# Side-chain replacements in a minibinder against isoquinoline 1-oxidoreductase subunit beta

The target was bacterial isoquinoline 1-oxidoreductase subunit beta.

Target sequence: MPVGYWRSVGHSHNAFFLESFIDELAHAAQQDPVAYRLALLAGSPRHAAVLQLAAAQSGWGRPLPAGRARGVALHESFGSIVAQVAEVSLAAGGVPRVHRVVCAIDCGTVVNPGIVRQQMEGGIVFGLSAALHGGIDIVAGVVQQKNFPGQPLLTLAESPRIETHLVASEHPPGGVGEPGTPPIAPAVANALFVLTGVRRRGLPLRG

Starting binder sequence: QKFHLFFKFRKAFIKAYKKGDKDDMRYYMNKFLEGLKELSEDKEDFEELLKAFEEAAKKTDDIKEYMLLFFEFFYDFFMDN

Co-folded model of the target and the binder:
């Protein structure tokens, strides 16, 4: 029986804890992280479909260039189910670089797919900026977003290529935009574990 | 600081999980779930859920089924509908 009260607590921290824990369990069991999650989702075909789409579209399991790794996360929030695969590397000094994010979403019935993709990109960029930089605020009078909605906190060099794939769905419409935020930090952290063998235990992921 | 507490219990749980040490797995899971209860604004509802989980978990010696029960009981805690 689900605990409805807990669903109102902060999604990004809950997602980070849960998805990094599942990833660690999968690795401890010497199982593929996507396969491990799919076994847990045997009774949840809607979630499984979203995860399978993100895995397929990202090329999960296929070789990557040396020094790159993928990580996966899945989270449901605002009535939408989102899976993300992040492709990462480490730059000099151990600085994470995110090259690509493949996002799959089941947000129910879709009227305008272009708007859904735009909103999801915004949510992913916001979550990634928070995960890498700790939610940069106004420091010394410098505003990170200069009155232009949707302007990312990331530099151009830090920005990944983002793809969003929509699951065909007849379910009632769910949120878009904000559901893109919770899974990105754990997806990146899980990828960094593959690169380093060291599990990231907190946010931000810098250092 | 609560974040550190969760990862400390998780680290111990993973060590027991790798060994197949069912008694330690249950011990550290219970400590972890007590930590989750401390984050709850409705501790009575969480305690009821925890007791239901423990009763179900007593009926299995299979580590895989134990983990399935944990996720069945607490998965929606991390997934917002």
């Amino acid at each position: 029986m689900p605990v409805g009260y807990w669903r109102s607590v902060g999604h990004s921290h809950n997602a980070f804890f849960l998805e990094s824990f599942i990833d660690e369990l999968a690795h401890a069991a010497q199982q593929d992280p996507v396969a491990y999650r799919l076994a847990l989702l045997a009774g949840s075909p809607r979630h499984a479909a979203v995860l399978q789409l993100a895995a397929a579209q990202s090329g999960w399991g296929r070789p990557l260039p040396a020094g790159r790794a993928r990580g996966v996360a899945l989270h449901e929030s605002f009535g939408s189910i989102v899976a993300q695969v992040a492709e990462v590397s480490l730059a000099a000094g151990g600085v994470p670089r995110v090259h690509r994010v493949v996002c799959a979403i089941d947000c129910g019935t879709v009227v305008n797919p272009g708007i859904v993709r735009q909103q999801m990109e915004g949510g992913i960029v916001f979550g990634l900026s928070a995960a890498l930089h700790g939610g940069i605020d106004i420091v010394a009078g410098v505003v990170q977003q200069k009155n232009f909605p949707g302007q990312p906190l990331l530099t151009l060099a830090e920005s990944p290529r983002i793809e969003t794939h929509l699951v065909a769905s007849e379910h009632p419409p769910g949120g878009v935009g904000e559901p893109g935020t919770p899974p990105i930090a754990p997806a990146v952290a899980n990828a960094l574990f593959v690169l380093t063998g060291v599990r990231r235990r907190g946010l931000p992921l810098r250092g | 600081q609560k974040f550190h507490l969760f990862f400390k219990f998780r680290k111990a749980f993973i060590k027991a999980y790798k060994k197949g040490d069912k008694d330690d797995m249950r011990y550290y899971m219970n400590k972890f779930l007590e930590g989750l209860k401390e984050l709850s604004e409705d501790k009575e509802d969480f305690e009821e859920l925890l007791k239901a989980f423990e009763e179900a978990a007593k009926k299995t010696d299979d580590i895989k089924e134990y983990m399935l029960l944990f996720f069945e009981f607490f998965y929606d805690f991390f997934m917002d509908n």

All structures and binding effects were computed with a model, and none was measured.

## Helix 1 near target F17 and R201

The first variant combined the binder replacements F7→Y, R10→N and I14→T. Originally, F7 lay against target F17 and R201, and I14 against target F21, E24 and L25, while R10 hydrogen-bonded to target S20 and formed a salt bridge with E24. The model suggested that affinity stayed about where it was, so the starting design remained the current lead. In a shifted pose, Y7 hydrogen-bonded to the target backbone at R201 and G202, whereas N10 kept only target F21 and T14 only target E24. Gains and losses may have cancelled.

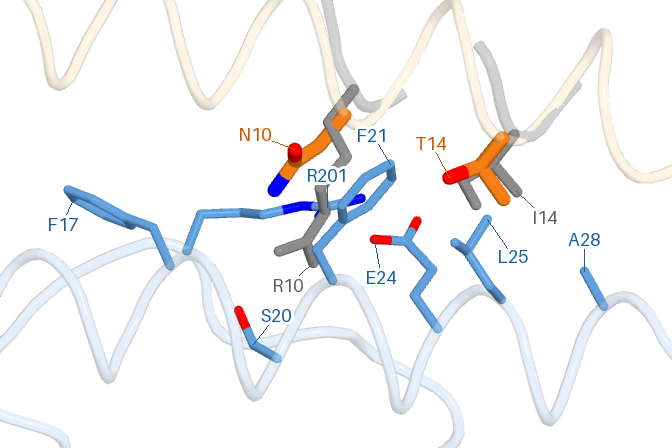
R10→N and I14→T near target S20, F21, E24 and L25, with old side chains in gray, new ones in orange and target residues in blue. Throughout, dashed lines are the polar contacts of just the one model drawn; the text follows the consensus of the predictions, so the two can differ.

F7→Q removed the binder ring that rested on target F17 and R201. For this variant, predicted affinity rose, and it became the current lead. The binder moved, with Q7 still touching target F17 and now hydrogen-bonding to the backbone of R201. A flexible amide probably suited this boundary between an aromatic side chain and a polar loop.

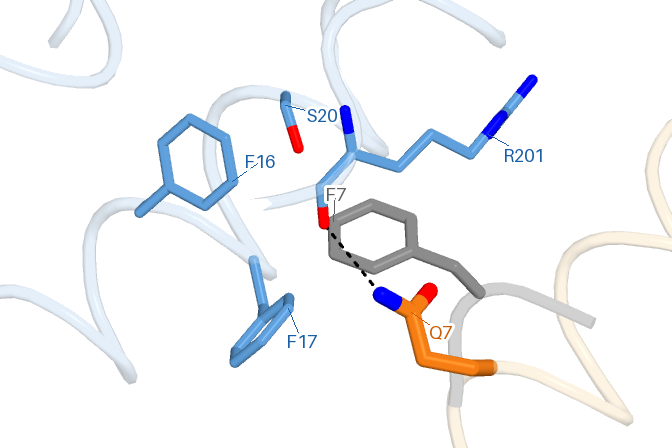
F7→Q beside target F16, F17, S20 and R201.

## Helix 4 and the far end of helix 1

K18→M, Y75→I and D80→Y were made together. Binder K18 had touched target A28, Y75 had touched target G4, Y5 and L18, and D80 had no stable partner. Applied to the current lead, the set was predicted to be detrimental to binding and was dropped. The pose changed, with M18 retaining target A28, Y80 reaching target V9 and I75 losing target Y5. Removing the ring at position 75 was a plausible cause, although it was not tested alone.

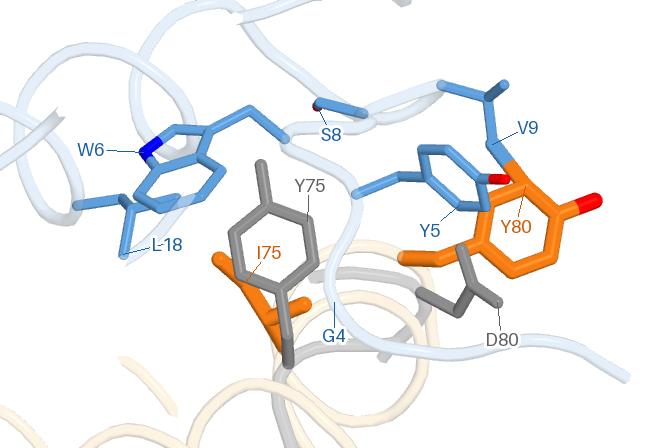
Y75→I and D80→Y near target G4, Y5, V9 and L18.

Y17→F deleted the hydroxyl of a binder tyrosine that covered target L25, A28 and A29 and hydrogen-bonded to Y36. With this replacement engineered in, the target was expected to find the binder an essentially unchanged partner, and it was not adopted. The phenylalanine kept all three nonpolar contacts, suggesting that the lost hydrogen bond had contributed little.

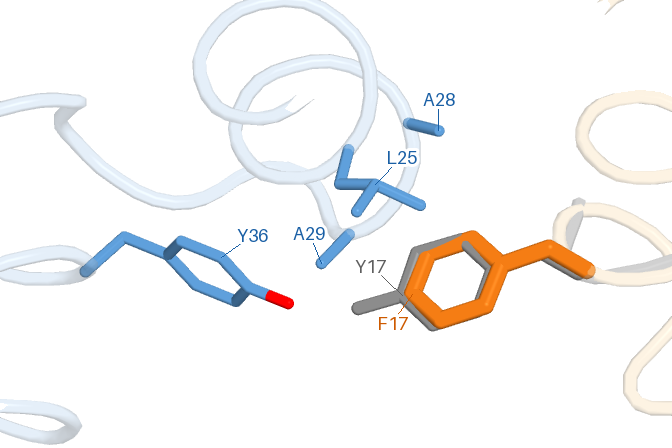
Y17→F beside target L25, A28, A29 and Y36.

The next variant carried I14→M, F74→L and M79→F. Binder I14 had sat against target F21, E24 and L25, F74 had made no persistent target contact, and M79 had touched target N14. Once these replacements were made, the modelled interaction was strengthened, and all three entered the current lead. In the adjusted pose, M14 kept the same partners, L74 met target L18, and F79 spread over target N14, A15 and L18. Better burial of target L18 may have explained the gain, but no single replacement could be credited.

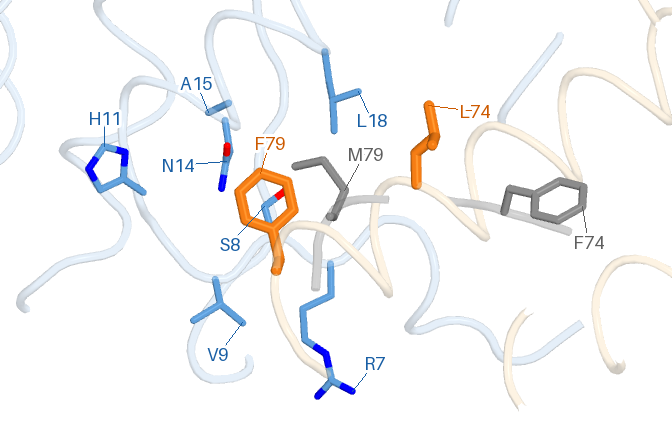
M79→F and F74→L near target N14, A15 and L18.

F9→E, L68→F and L74→G were then combined. Binder F9 had rested on target F21, L68 had only grazed target L40, and L74 had covered target L18. Modeling suggested that the binder lost a great deal of affinity, and the variant was discarded. F68 reached target A39 and L40 as the pose shifted, but E9 had no stable partner and G74 scarcely met target L18. Giving up two hydrophobic contacts probably outweighed any gain, and glycine may also have destabilized helix 4.

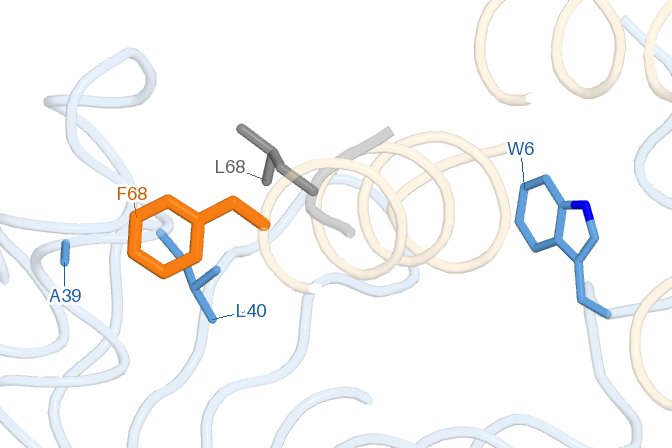
L68→F near target W6, A39 and L40.

## The two ends of helix 1

F3→L altered a binder residue that lay against target F17. The model suggested that this left affinity much as before, and the current lead was kept. L3 made the same contact, although binder M67 lost its contact with target L25. An aromatic ring appeared unnecessary at position 3.

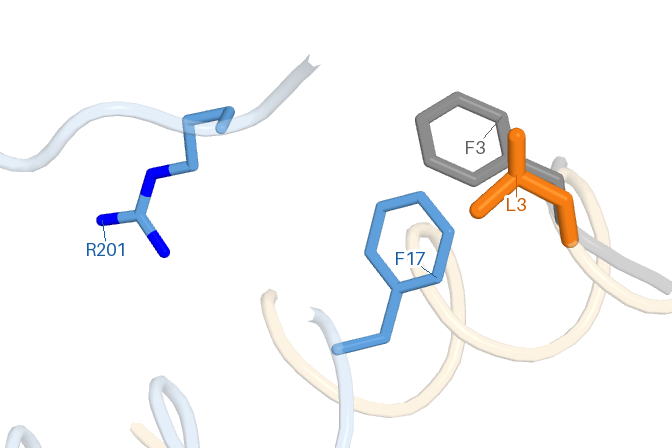
F3→L beside target F17 and R201.

Y17→F was revisited in the current lead, where the tyrosine touched target L25 and A28 and hydrogen-bonded to Y36 and the L25 backbone. For this variant, computed affinity stayed about level, and the tyrosine was retained. The phenylalanine lost both hydrogen bonds but lay across target L25, A28 and A29, again implying that the hydroxyl was dispensable.

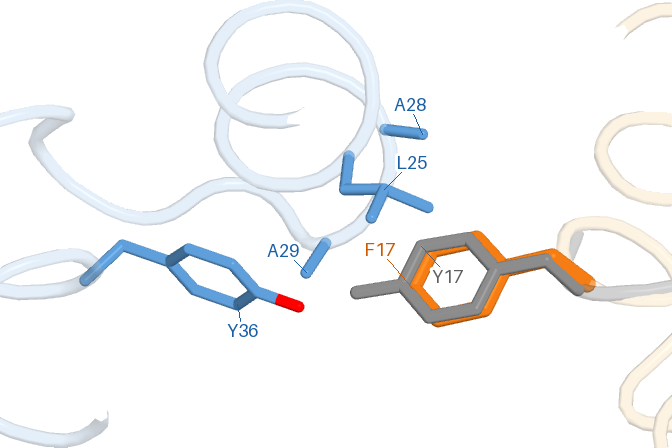
Y17→F with target L25, A28, A29 and Y36.

F3→W was combined with E72→D and Y75→F in helix 4. Binder F3 had touched target F17, E72 had no regular partner, and Y75 had contacted target L18 and hydrogen-bonded to E19. The combination was predicted to be roughly neutral for binding and was not carried forward. W3 added target H13 and a hydrogen bond to N14, F75 exchanged the bond to target E19 for contact with I22, and D72 stayed unengaged. These changes may have been individually small or may have offset one another.

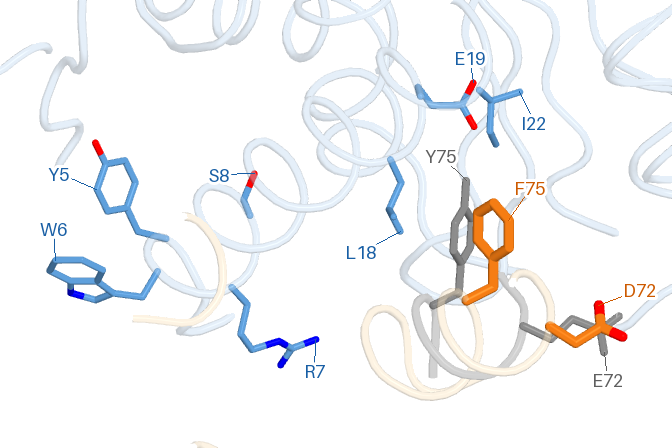
Y75→F and E72→D near target L18, E19 and I22.

Y17→I was introduced with L69→V and N81→D. Of these binder positions, only Y17 had consistently engaged the target, at L25, A28 and Y36. The target was expected to find this variant a looser partner, so it was set aside. I17 made only glancing contact with target L25 and A28, binder K18 lost target A28, and neither V69 nor D81 found a partner. The likeliest explanation was that a short, branched side chain could not span the surface covered by a ring.

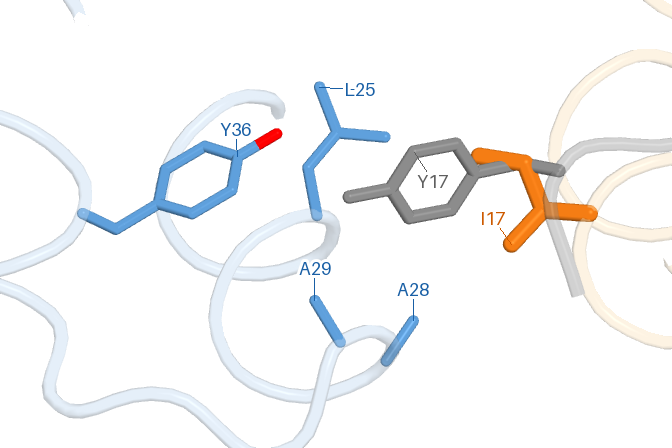
Y17→I beside target L25, A28, A29 and Y36.

## The binder's C terminus and contacts with target F21

N81→D was examined alone, at a terminal residue with no lasting target contact. Once it was made, the predicted interaction was largely preserved, and the current lead stood. D81 now formed a salt bridge with target R7, perhaps too exposed and mobile to add much. This result pointed to the other two replacements as the source of the preceding loss.

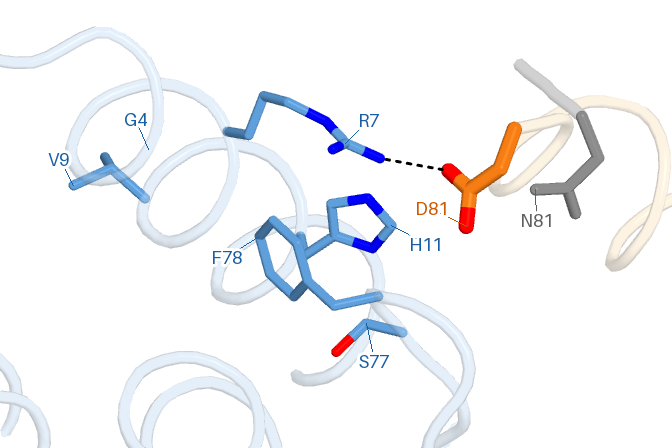
N81→D near target G4, R7, V9 and H11.

Another variant joined F9→L, F79→L and N81→S. Binder F9 had touched target F21, F79 had covered target N14, A15 and L18, and N81 had been free. Modeling suggested that the binder lost affinity, and the set was rejected. In a new pose, L9 and S81 lacked stable partners, L79 moved to target H75 and E76, and binder F6 and F13 lost target F21 and L25, respectively. Thinner packing along that target helix may have been responsible.

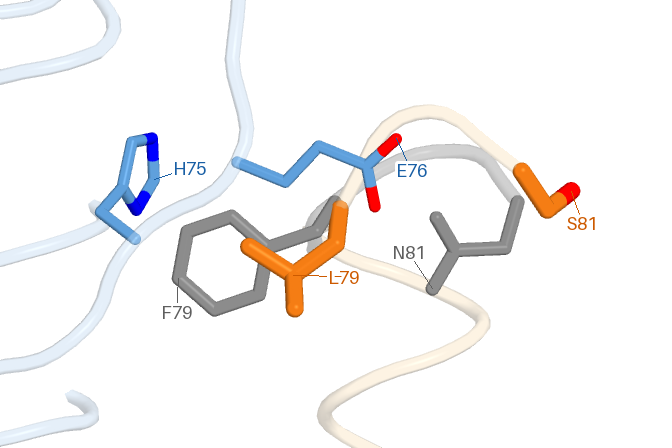
F79→L and N81→S near target H75 and E76, with the old binder superimposed on the new pose.

N81→Q lengthened the binder's unengaged terminal side chain by one carbon. The model suggested that affinity was left about where it had been, and the replacement was not kept. Q81 also found no stable partner, consistent with a terminus that contributed little.

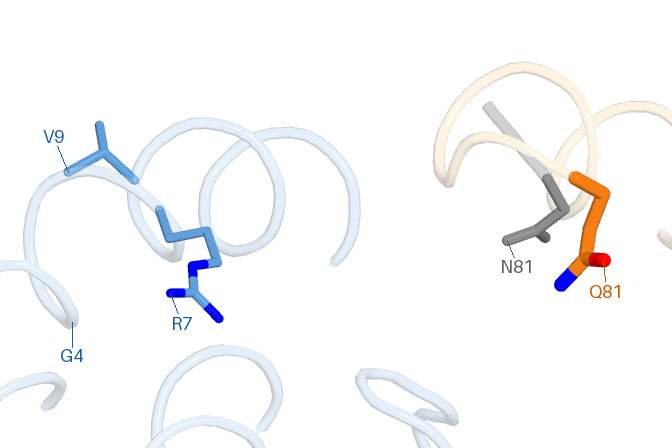
N81→Q near target G4, R7 and V9.

F13→I replaced a helix 1 ring that rested on target F21 and L25. For this variant, predicted affinity remained close to that of the current lead, which was retained. I13 only brushed target F21, and binder F6 and F9 lost that residue as the pose moved. New contacts, from binder F3 to target H13 and F16 and from binder Q7 to target F17, may have compensated.

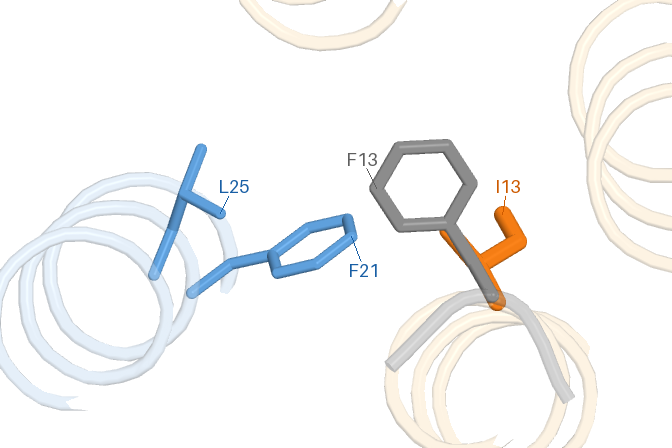
F13→I beside target F21 and L25.

F79→V shortened the binder side chain lying over target N14, A15 and L18. Applied to the current lead, it was predicted to be about neutral for binding and was not adopted. V79 touched target V9 instead, and binder F3 gained target H13. Position 79 therefore seemed not to require a large ring.

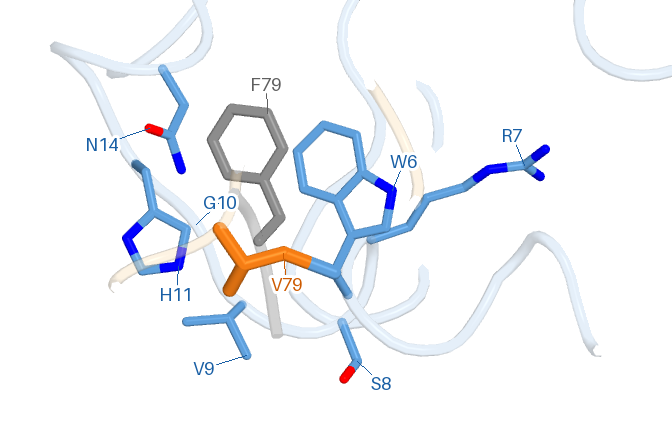
F79→V near target V9, H11 and N14.

## Surfaces around target L40, F17 and L18

L68→F was made on its own, enlarging a helix 4 residue that only just reached target L40. With it engineered in, the target was predicted to find the binder a tighter partner, and this variant became the current lead. F68 settled against target L40, probably closing a gap left by leucine. The pose also changed, so that binder K2 hydrogen-bonded to target N14 and binder F9 and F32 met target F17, while binder F3 withdrew from it. Some of the benefit may thus have been indirect.

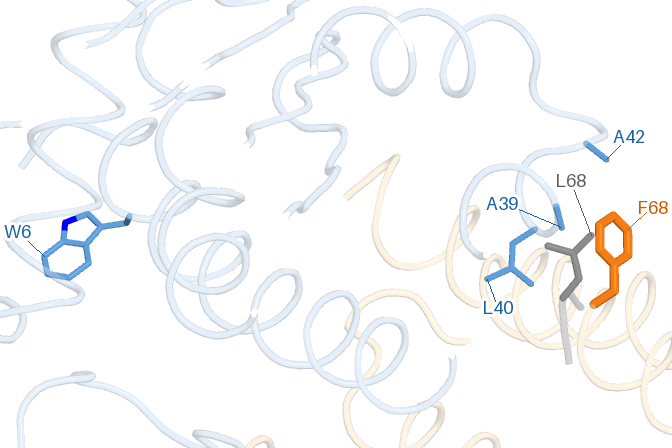
L68→F beside target W6, A39, L40 and A42.

F3→Y added a hydroxyl to a binder ring that now merely skimmed target R201. Once this was done, the computed interaction was weakened, and phenylalanine was kept. Y3 touched target H13 and F17 and hydrogen-bonded to N14, while binder F78 lost target F17. The contacts did not clearly explain the result, since tryptophan had made the same ones at position 3 in an earlier, neutral variant.

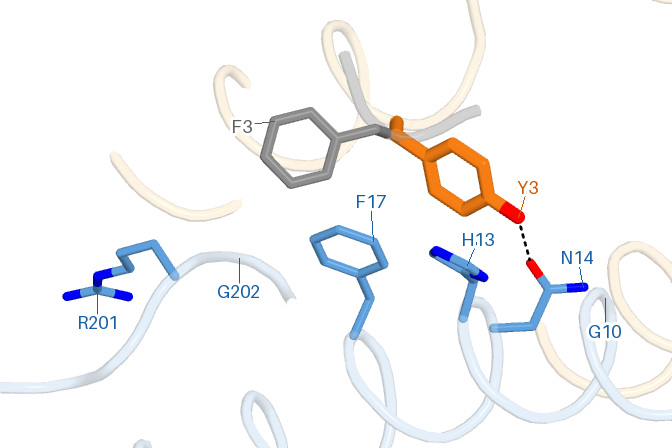
F3→Y near target H13, N14, F17 and R201.

L74→G removed the binder side chain that covered target L18. Modeling suggested that the binder suffered a large loss of affinity, and leucine was retained. G74 made no stable target contact, and the pose shifted, separating binder K2 from target N14 and binder F9 and F32 from target F17. Lost hydrophobic burial and a more flexible helix were both plausible causes. The same replacement may have accounted for much of the earlier loss with F9→E and L68→F.

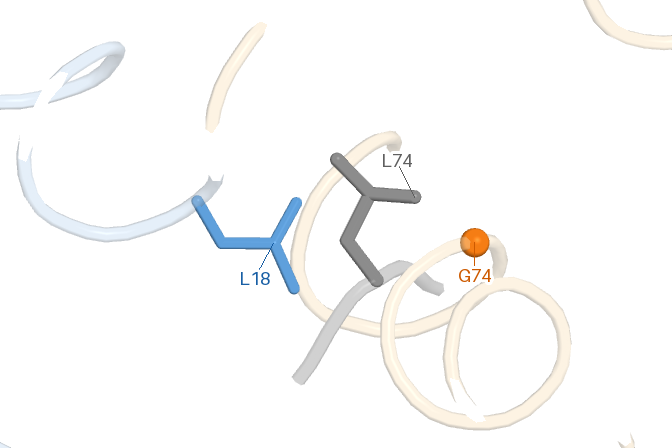
L74→G beside target L18.

## The interface as a whole

The best design carried F7→Q, I14→M, L68→F, F74→L and M79→F. It was predicted to bind far better than the starting design, and its interface was modelled with confidence.

Final binder sequence: QKFHLFQKFRKAFMKAYKKGDKDDMRYYMNKFLEGLKELSEDKEDFEELLKAFEEAAKKTDDIKEYMFLFFEFLYDFFFDN

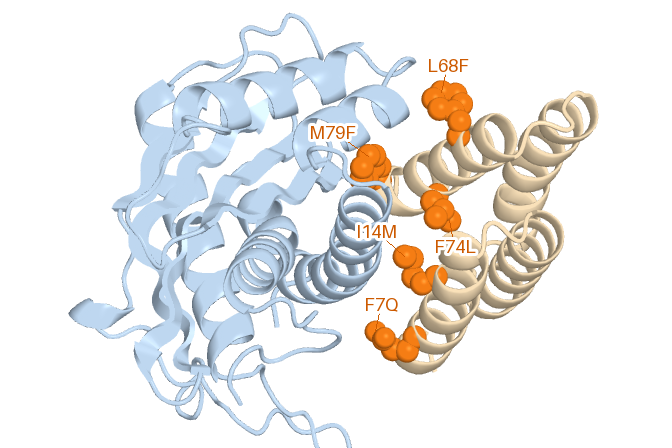
The final complex, with the target in pale blue, the binder in pale orange and side chains that differ from the start as orange spheres.

The predictions favored broad hydrophobic coverage of target F17, L18, F21, I22, L25 and L40. Binder F6, F9, F13, M14 and Y17 supplied this from helix 1, F32 from helix 2, and F68, F71, L74, Y75 and F78 from helix 4. The clearest preferences were for phenylalanine over leucine at position 68, leucine over glycine at 74, and glutamine over phenylalanine at 7, where the amide reached the backbone of target R201. Binder position 17 accepted either tyrosine or phenylalanine. Binder R10 provided polar contacts to target S20 and E24, although one combined variant lost them without a net predicted cost.

Glycine at binder position 74 and tyrosine at position 3 were the replacements most clearly to avoid. Removing the rings at positions 9, 17 or 75 also appeared unfavorable, though only in combined variants, whereas isoleucine at 13 and valine at 79 were tolerated. A salt bridge from the binder's C terminus brought no predicted gain. Overall, the predictions favored nonpolar side chains long enough to reach the target's helical surface, with a polar residue where that surface met the R201 loop.